The site on this bacterial SnoaL-like domain-containing protein is a largely helical surface where small and aliphatic side chains lie among polar and charged ones. A nanobody must cover the nonpolar parts without leaving the polar groups buried and unpaired. Every structure and binding outcome described here is computed rather than measured.

Target sequence: MSSSEAALALGRTFHQALVSADWSGIRALLHDDATWTLPGDNTISGTADGADAVVERAQRIASYGLDFKLLHLLVSRENLALSLHNTARREDVVLDEHLATVCRLRDGKIASIETYLSDVPGMNAFFV

Starting nanobody: EVQLVESGGGLVQAGGSLRLSCVASGIDISNHFIAWYRQPPGNERDWVATILRSIIVYADSVKGRFTVSRDNAKNTLYLQMNSLEPEDTATYYCWDYFGDIWGQGTLVTVSS

A model of the two together, with the target as the first chain:
């Protein structure tokens, strides 16, 4: 019924698809022209343009062995934000990132994703 | 025309089990984003569970007790409810996210 209930359902499902590495599930939630922007200068930064590129980036991020802990889901109008605590360990480097991923929705699917990072240098050091 | 029809509700004693059905027409349930919601008497609707393809997510209050499953040949979604508590008393609805279509609901009453 309400658009906020719909956005919350989408957010829960998006997070579970990441945790499960269910890439077809991620793709089903995206518009064909969806975009994803991440700050930094690393292997996963910049703008991914199009749903296939967005899924590929999600796959690349997951390939580093991240634990994706969902802390909060926030909904306002046509925006859905995920507050996440992402952690990973590579022998000599630890990722410990608190971030917000803000999705704009259009017709119930994700049209754009913008991620806000707490430790851009740490992201650059980890994603090589 | 898209329709969702819930059934299987009734009166059950605490600790008991029920299986709810949601029969869909006008859509292929295997490719749709479907959720179970419930509305306790006098309260707002609460989310229960979501299914998209193989992804199933449960509300904390029902984890371990409720299970969602799907029969694609019958175009039907199920909610298996075990270890029912009086707090589970509600009208249960299925909802198609993409179409914003609700069923009419099926009442579950759990007596203590």
């Amino acid at each position: 019924m309400s658009s906020s209930e719909a956005a919350l359902a989408l957010g829960r499902t998006f997070h579970q698809a990441l945790v499960s590495a269910d890439w077809s599930g991620i793709r089903a939630l995206l518009h064909d022209d969806a975009t994803w922007t991440l700050p930094g200068d690393n292997t996963i930064s910049g703008t991914a343009d199009g749903a296939d590129a967005v899924v590929e980036r999600a796959q690349r991020i997951a390939s580093y062995g991240l634990d994706f802990k969902l802390l909060h889901l926030l909904v306002s109008r046509e925006n859905l934000a995920l507050s996440l605590h992402n952690t990973a360990r590579r022998e000599d480097v630890v990722l410990d990132e608190h971030l917000a991923t803000v999705c704009r929705l259009r017709d119930g699917k994700i049209a754009s994703i913008e991620t806000y990072l707490s430790d851009v240098p740490g992201m650059n050091a980890f994603f090589v | 025309e898209v329709q969702l029809v819930e059934s299987g509700g009734g009166l059950v004693q605490a600790g008991g089990s029920l299986r709810l059905s949601c029969v869909a027409s006008g859509i292929d349930i295997s490719n749709h984003f479907i959720a179970w919601y419930r509305q306790p008497p006098g309260n707002e609707r609460d989310w229960v569970a979501t299914i998209l393809r193989s992804i199933i997510v449960y509300a904390d209050s029902v984890k371990g007790r409720f299970t969602v499953s799907r029969d694609n040949a019958k175009n039907t979604l199920y909610l298996q409810m075990n270890s029912l508590e009086p707090e589970d008393t509600a009208t249960y609805y299925c909802w198609d996210y993409f179409g914003d279509i609700w069923g009419q609901g099926t009442l579950v009453t759990v007596s203590s």

Numbering is sequential along each chain and follows no antibody scheme. Mutations are always in the binder, and each design is made from, and compared with, the best so far, called the reference.

## Design 1: F98W

For the F98W variant, the interface is predicted to bind better. In CDR3, F98 lies against target K109. Tryptophan keeps this contact and adds a hydrogen bond to the backbone of target G108. Its indole NH, a donor that phenylalanine lacks, plausibly explains the gain. F98W enters the reference.

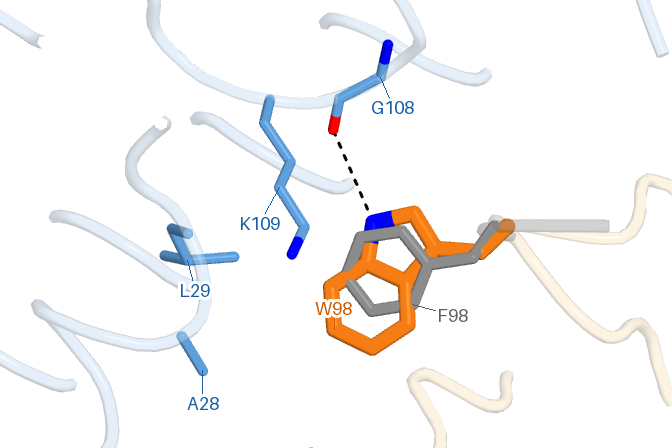
F98W near target G108 and K109, with the old side chain gray, the new one orange and target residues blue. Only one of the repeated predictions is pictured each time, with dashes for its possible hydrogen bonds; some don't hold up in repeat predictions, and the text doesn't count them.

## Design 2: S54L

Variant S54L shows a predicted loss in affinity. S54, in CDR2, hydrogen bonds to target D22, whereas leucine only grazes it. The carboxylate probably suffers from trading a polar partner for a hydrocarbon.

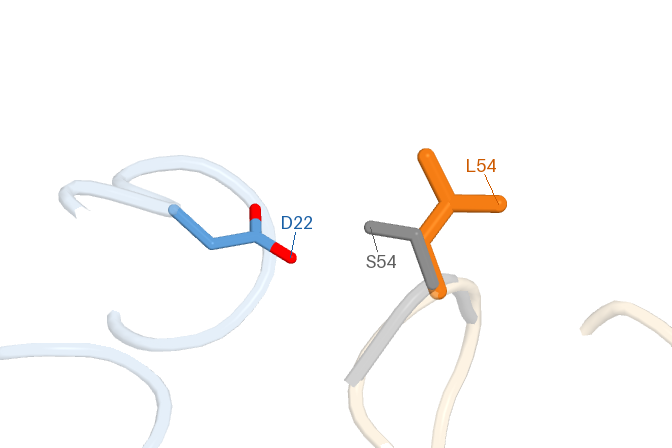
S54L beside target D22.

## Design 3: F33Y

After F33Y, the binder is expected to lose much affinity relative to the reference. F33, in CDR1, rests on target A9, L10, T13 and L29, and the tyrosine variant has no reliable modelled pose. This mostly nonpolar patch may offer neither room nor a partner for the added hydroxyl.

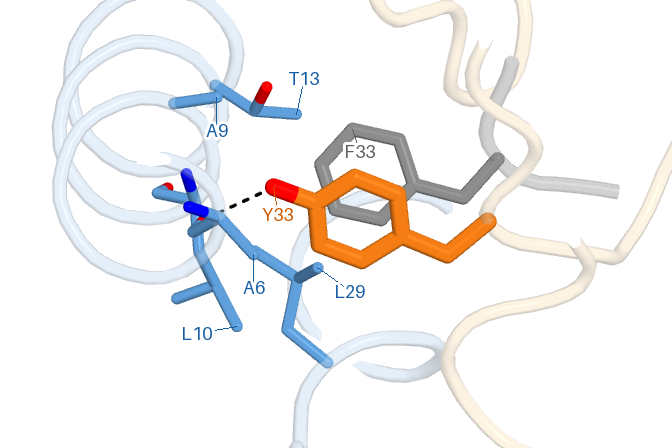
F33Y among target A9, L10, T13 and L29.

## Design 4: G99N

With G99N, the interface is predicted to bind about as well as before. Neither residue at this CDR3 position touches the target consistently. The hydrogen bond from binder W98 to target G108 disappears without an evident cost, which cautions against crediting that bond alone for the benefit of W98. The reference keeps G99.

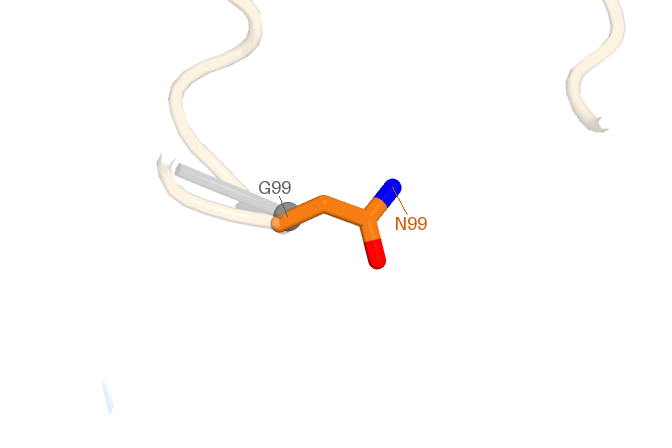
G99N, with no target residue close enough to be drawn.

## Design 5: L52I and W98S

The L52I/W98S variant suffers a large predicted loss in affinity. In the reference, CDR2 residue L52 contacts target T13 and L29, while W98 engages target G108 and K109. The variant cannot be placed with confidence. Isoleucine branches nearer the backbone and serine removes the whole indole, so either could be responsible.

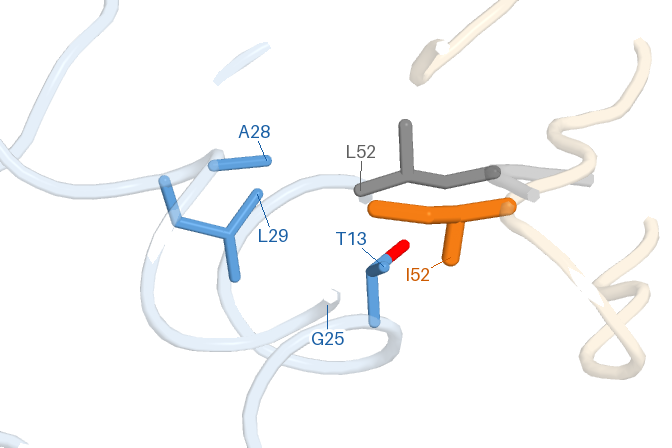
L52I near target T13, G25, A28 and L29.

## Design 6: Y97W

After Y97W, computed affinity falls below that of the reference. Y97, in CDR3, touches target A6, L10 and G108 and hydrogen bonds to the G108 backbone. Tryptophan keeps the packing but not the bond. Target A9 also passes from binder F33 to W47, and binder L52 and R53 gain contact with target A28 and S24, respectively. The larger ring may be disturbing the fit of its neighbours.

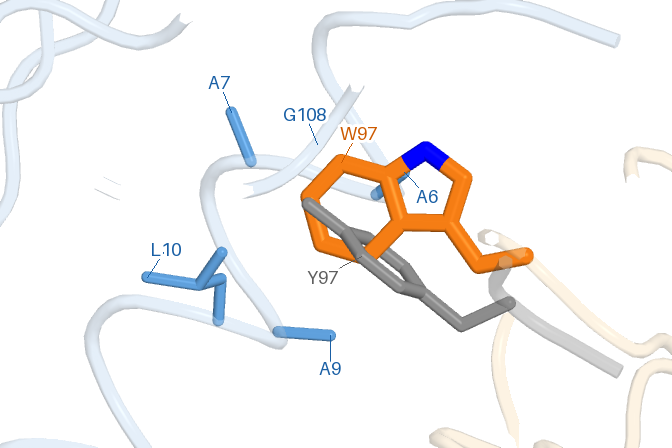
Y97W near target A6, L10 and G108.

## Design 7: V57E

For the V57E variant, binding is predicted to be weaker. V57, in CDR2, sits against target R12 and Q16. Glutamate forms a salt bridge with R12, and the pose shifts, bringing binder R53 into another with target D22. However, binder F33 leaves target T13 and L29, and binder W47 moves from target R12 to E5. Exposed ion pairs apparently fail to repay the lost packing.

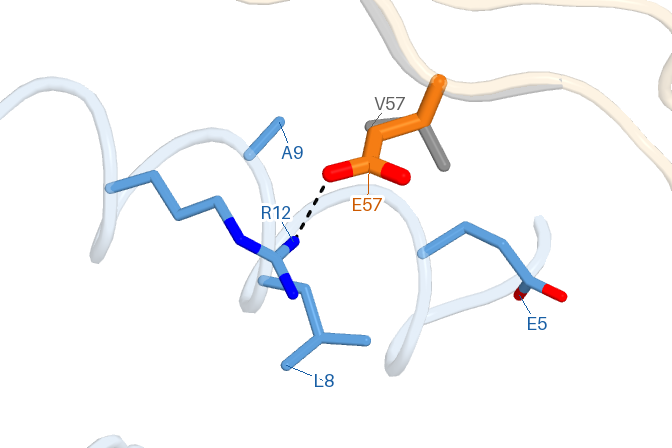
V57E near target A9 and R12, with the old binder laid onto the new pose.

## Design 8: L52N and I55L

Variant L52N/I55L shows a steep drop in predicted affinity. L52 ordinarily meets target T13 and L29, and I55, also in CDR2, spans target T13, Q16, A17, D22 and G25. No dependable pose emerges. An amide may be poorly suited to the surface around L29, but its effect cannot be separated from the change of shape at 55.

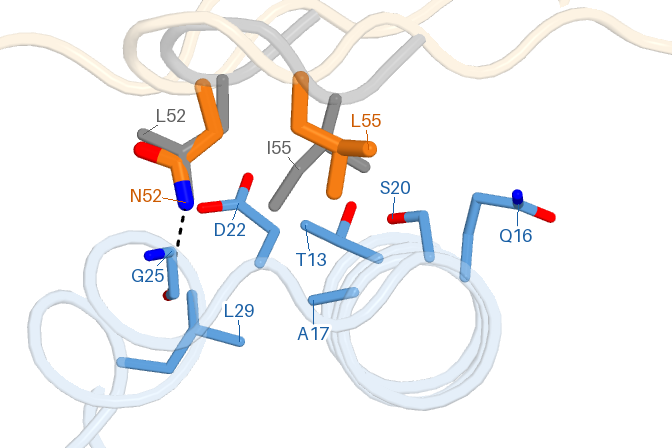
L52N and I55L near target T13, Q16, D22 and L29.

## Design 9: N31T and Y97L

After N31T and Y97L, the binder is expected to gain substantially in affinity. Position 31, in CDR1, has no persistent target contact before or after. L97 retains only target A6, giving up the tyrosine's contacts with L10 and G108, including the hydrogen bond. Elsewhere, binder R45 reaches target M1 and binder W95 reaches target E5.

A smaller residue at 97 may let the binder settle closer, which would fit the result for tryptophan and suggests that the hydrogen bond is dispensable. The contacts do not clearly explain so large a gain, however, and neither mutation is tested alone. Both enter the reference.

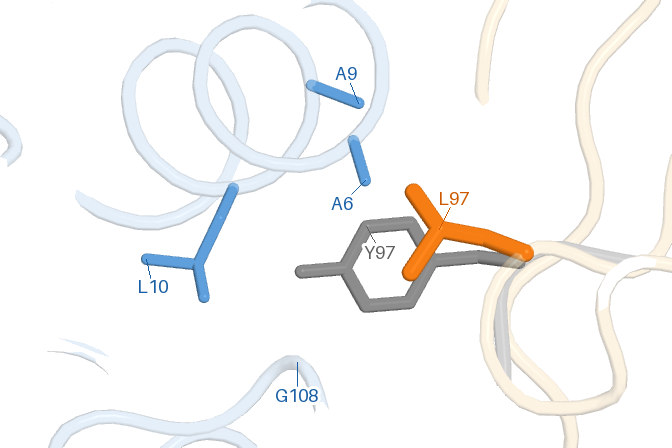
Y97L near target A6, L10 and G108.

## Design 10: S54R

For the S54R variant, predicted binding is essentially unchanged. A salt bridge to target D22 replaces the serine hydrogen bond. Taken with S54L, this suggests that D22 needs a polar partner but that a long, charged one offers no advantage. S54 stays.

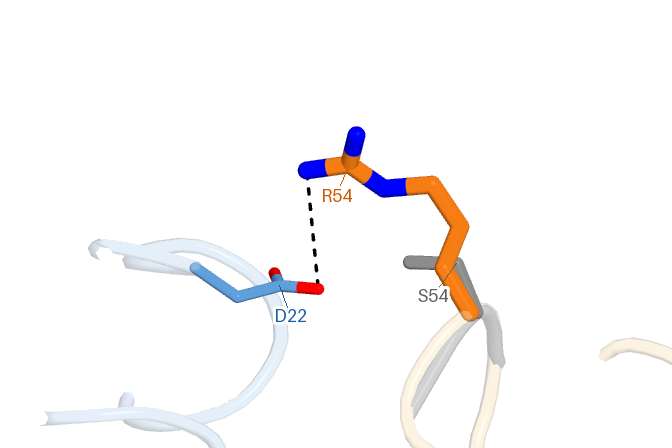
S54R beside target D22.

## Design 11: F33A and R53L

Variant F33A/R53L incurs a large loss in computed affinity, and its placement is uncertain. Alanine removes the ring that covers target A9, L10, T13 and L29, while leucine replaces a CDR2 arginine that touches target A28. A cavity at 33 is a plausible cause, although the two effects are not separated.

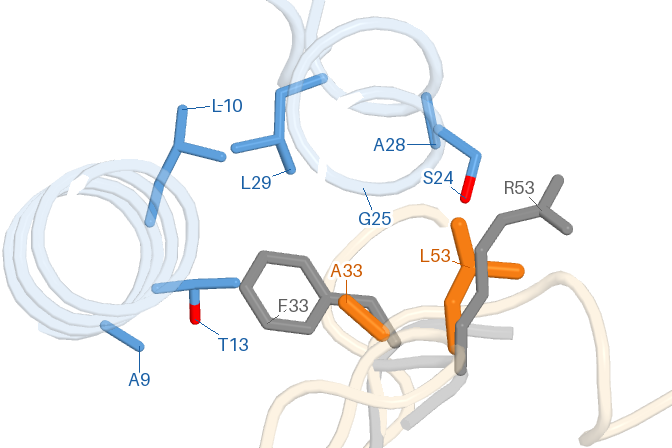
F33A and R53L near target L10, T13, A28 and L29.

## Design 12: L52Y

After L52Y, the binder is predicted to fall far below the reference in affinity. Tyrosine keeps the leucine's contacts with target T13 and L29, adds A28 and hydrogen bonds to the A28 backbone, while binder W98 loses its packing against target G108. The added contacts alone do not explain the loss. The ring may be too bulky to allow both CDR2 and CDR3 to seat properly.

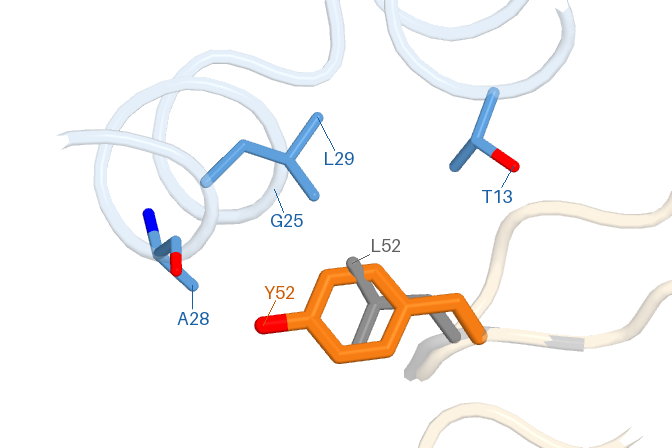
L52Y near target T13, A28 and L29.

## Design 13: L52F and I55R

With L52F and I55R, the interface is predicted to bind much worse, and no trustworthy pose is found. Phenylalanine again puts a ring where leucine meets target T13 and L29. Arginine puts a long, charged chain where isoleucine fits between target T13, A17 and G25. Crowding at either position could account for the result.

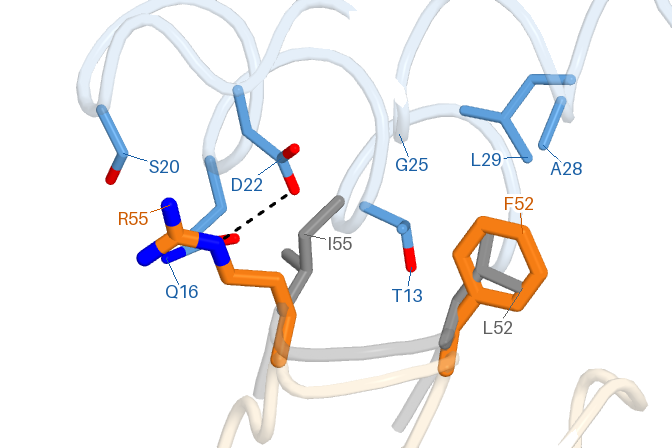
L52F and I55R near target T13, Q16, D22 and L29.

## Design 14: L52Y and S54N

Variant L52Y/S54N shows a large predicted loss in affinity. Y52 again adds a hydrogen bond to the backbone of target A28, and binder W98 again loses packing on target G108. N54 does not maintain the serine's contact with target D22. Since L52Y alone is strongly unfavorable, the most that can be said of asparagine is that it does not rescue it.

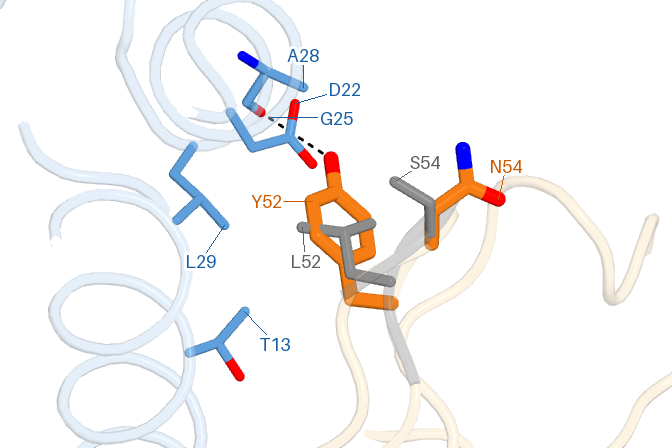
L52Y and S54N near target D22, A28 and L29.

## Design 15: I55T

After I55T, the binder is expected to gain affinity over the reference. Threonine preserves the isoleucine's packing on target T13, Q16 and A17, drops G25, and hydrogen bonds to D22 through both side chain and backbone. Binder L52 picks up target G25 and A28, and binder R53 picks up S24, although L97 leaves target A6. Threonine probably suits this boundary because it keeps a β-branched shape while offering the carboxylate a hydroxyl. I55T enters the reference.

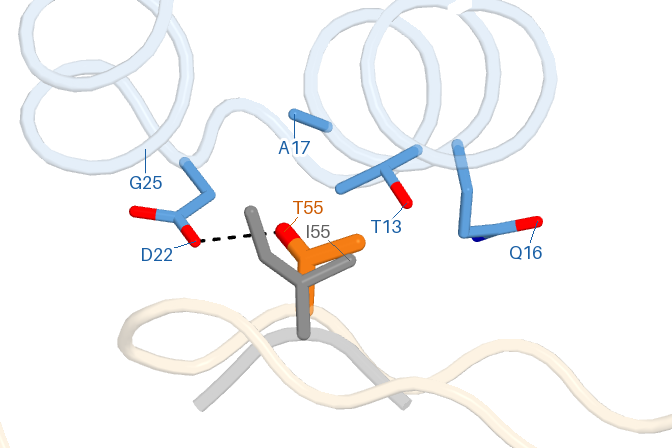
I55T near target T13, Q16, A17 and D22.

## Design 16: R53P

For the R53P variant, binding is predicted to be far weaker. R53 lies along target S24 and G25, and with proline the pose becomes unreliable. Proline removes that side chain and restricts the backbone, possibly distorting the CDR2 segment that faces target D22.

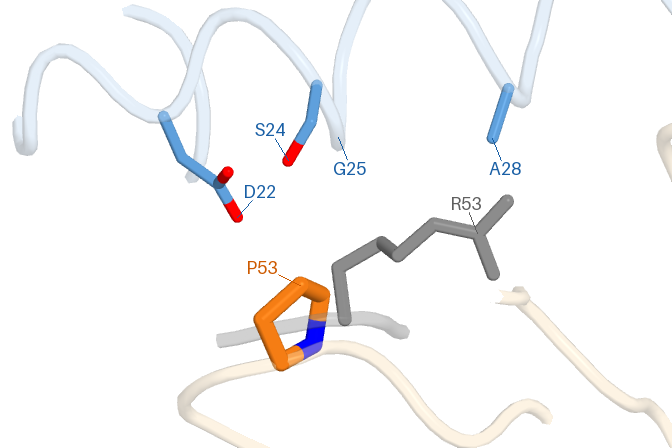
R53P near target D22, S24 and G25.

## Final design and site preferences

The best design overall is design 15, carrying N31T, I55T, Y97L and F98W. Its modelled interface is confident, and it is predicted to bind far better than the starting nanobody.

Final sequence: EVQLVESGGGLVQAGGSLRLSCVASGIDISTHFIAWYRQPPGNERDWVATILRSTIVYADSVKGRFTVSRDNAKNTLYLQMNSLEPEDTATYYCWDLWGDIWGQGTLVTVSS

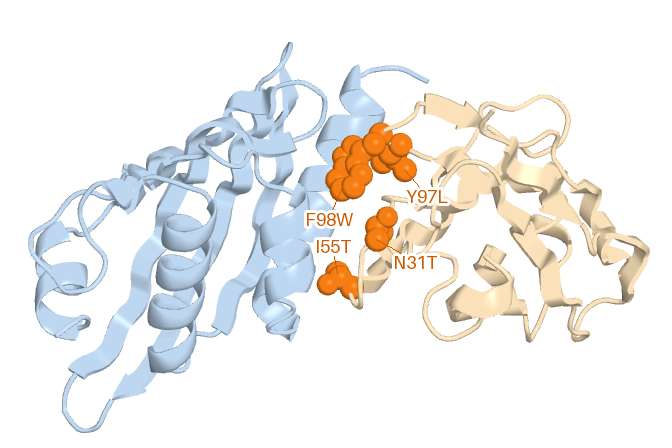
The final complex, with the target pale blue, the binder pale orange and side chains that differ from the start as orange spheres.

The predictions favor a closely fitted nonpolar core, with binder F33 over target A9, L10, T13 and L29, and binder L52 over T13, G25, A28 and L29. Tyrosine is strongly disfavored at both positions, and every other replacement there, though always paired with a second mutation, also fares much worse. At the edge, target D22 is well served by the small hydroxyl residues S54 and T55, with arginine tolerated at 54.

In CDR3, the predictions favor tryptophan at 98, against target A28, G108 and K109, and leucine at 97, with the caveat that it is tested only alongside T31. Binder V57 and W47 cover target R12, while Y37, R45, W95 and W102 gather around target M1 and, for Y37 and W95, E5. Of these supporting positions, only 57 is varied.

The changes to avoid are added bulk at 33, 52 or 97, proline at 53, leucine at 54 and glutamate at 57. In these models, a new hydrogen bond or salt bridge is no assurance of improvement when the surrounding packing is disturbed.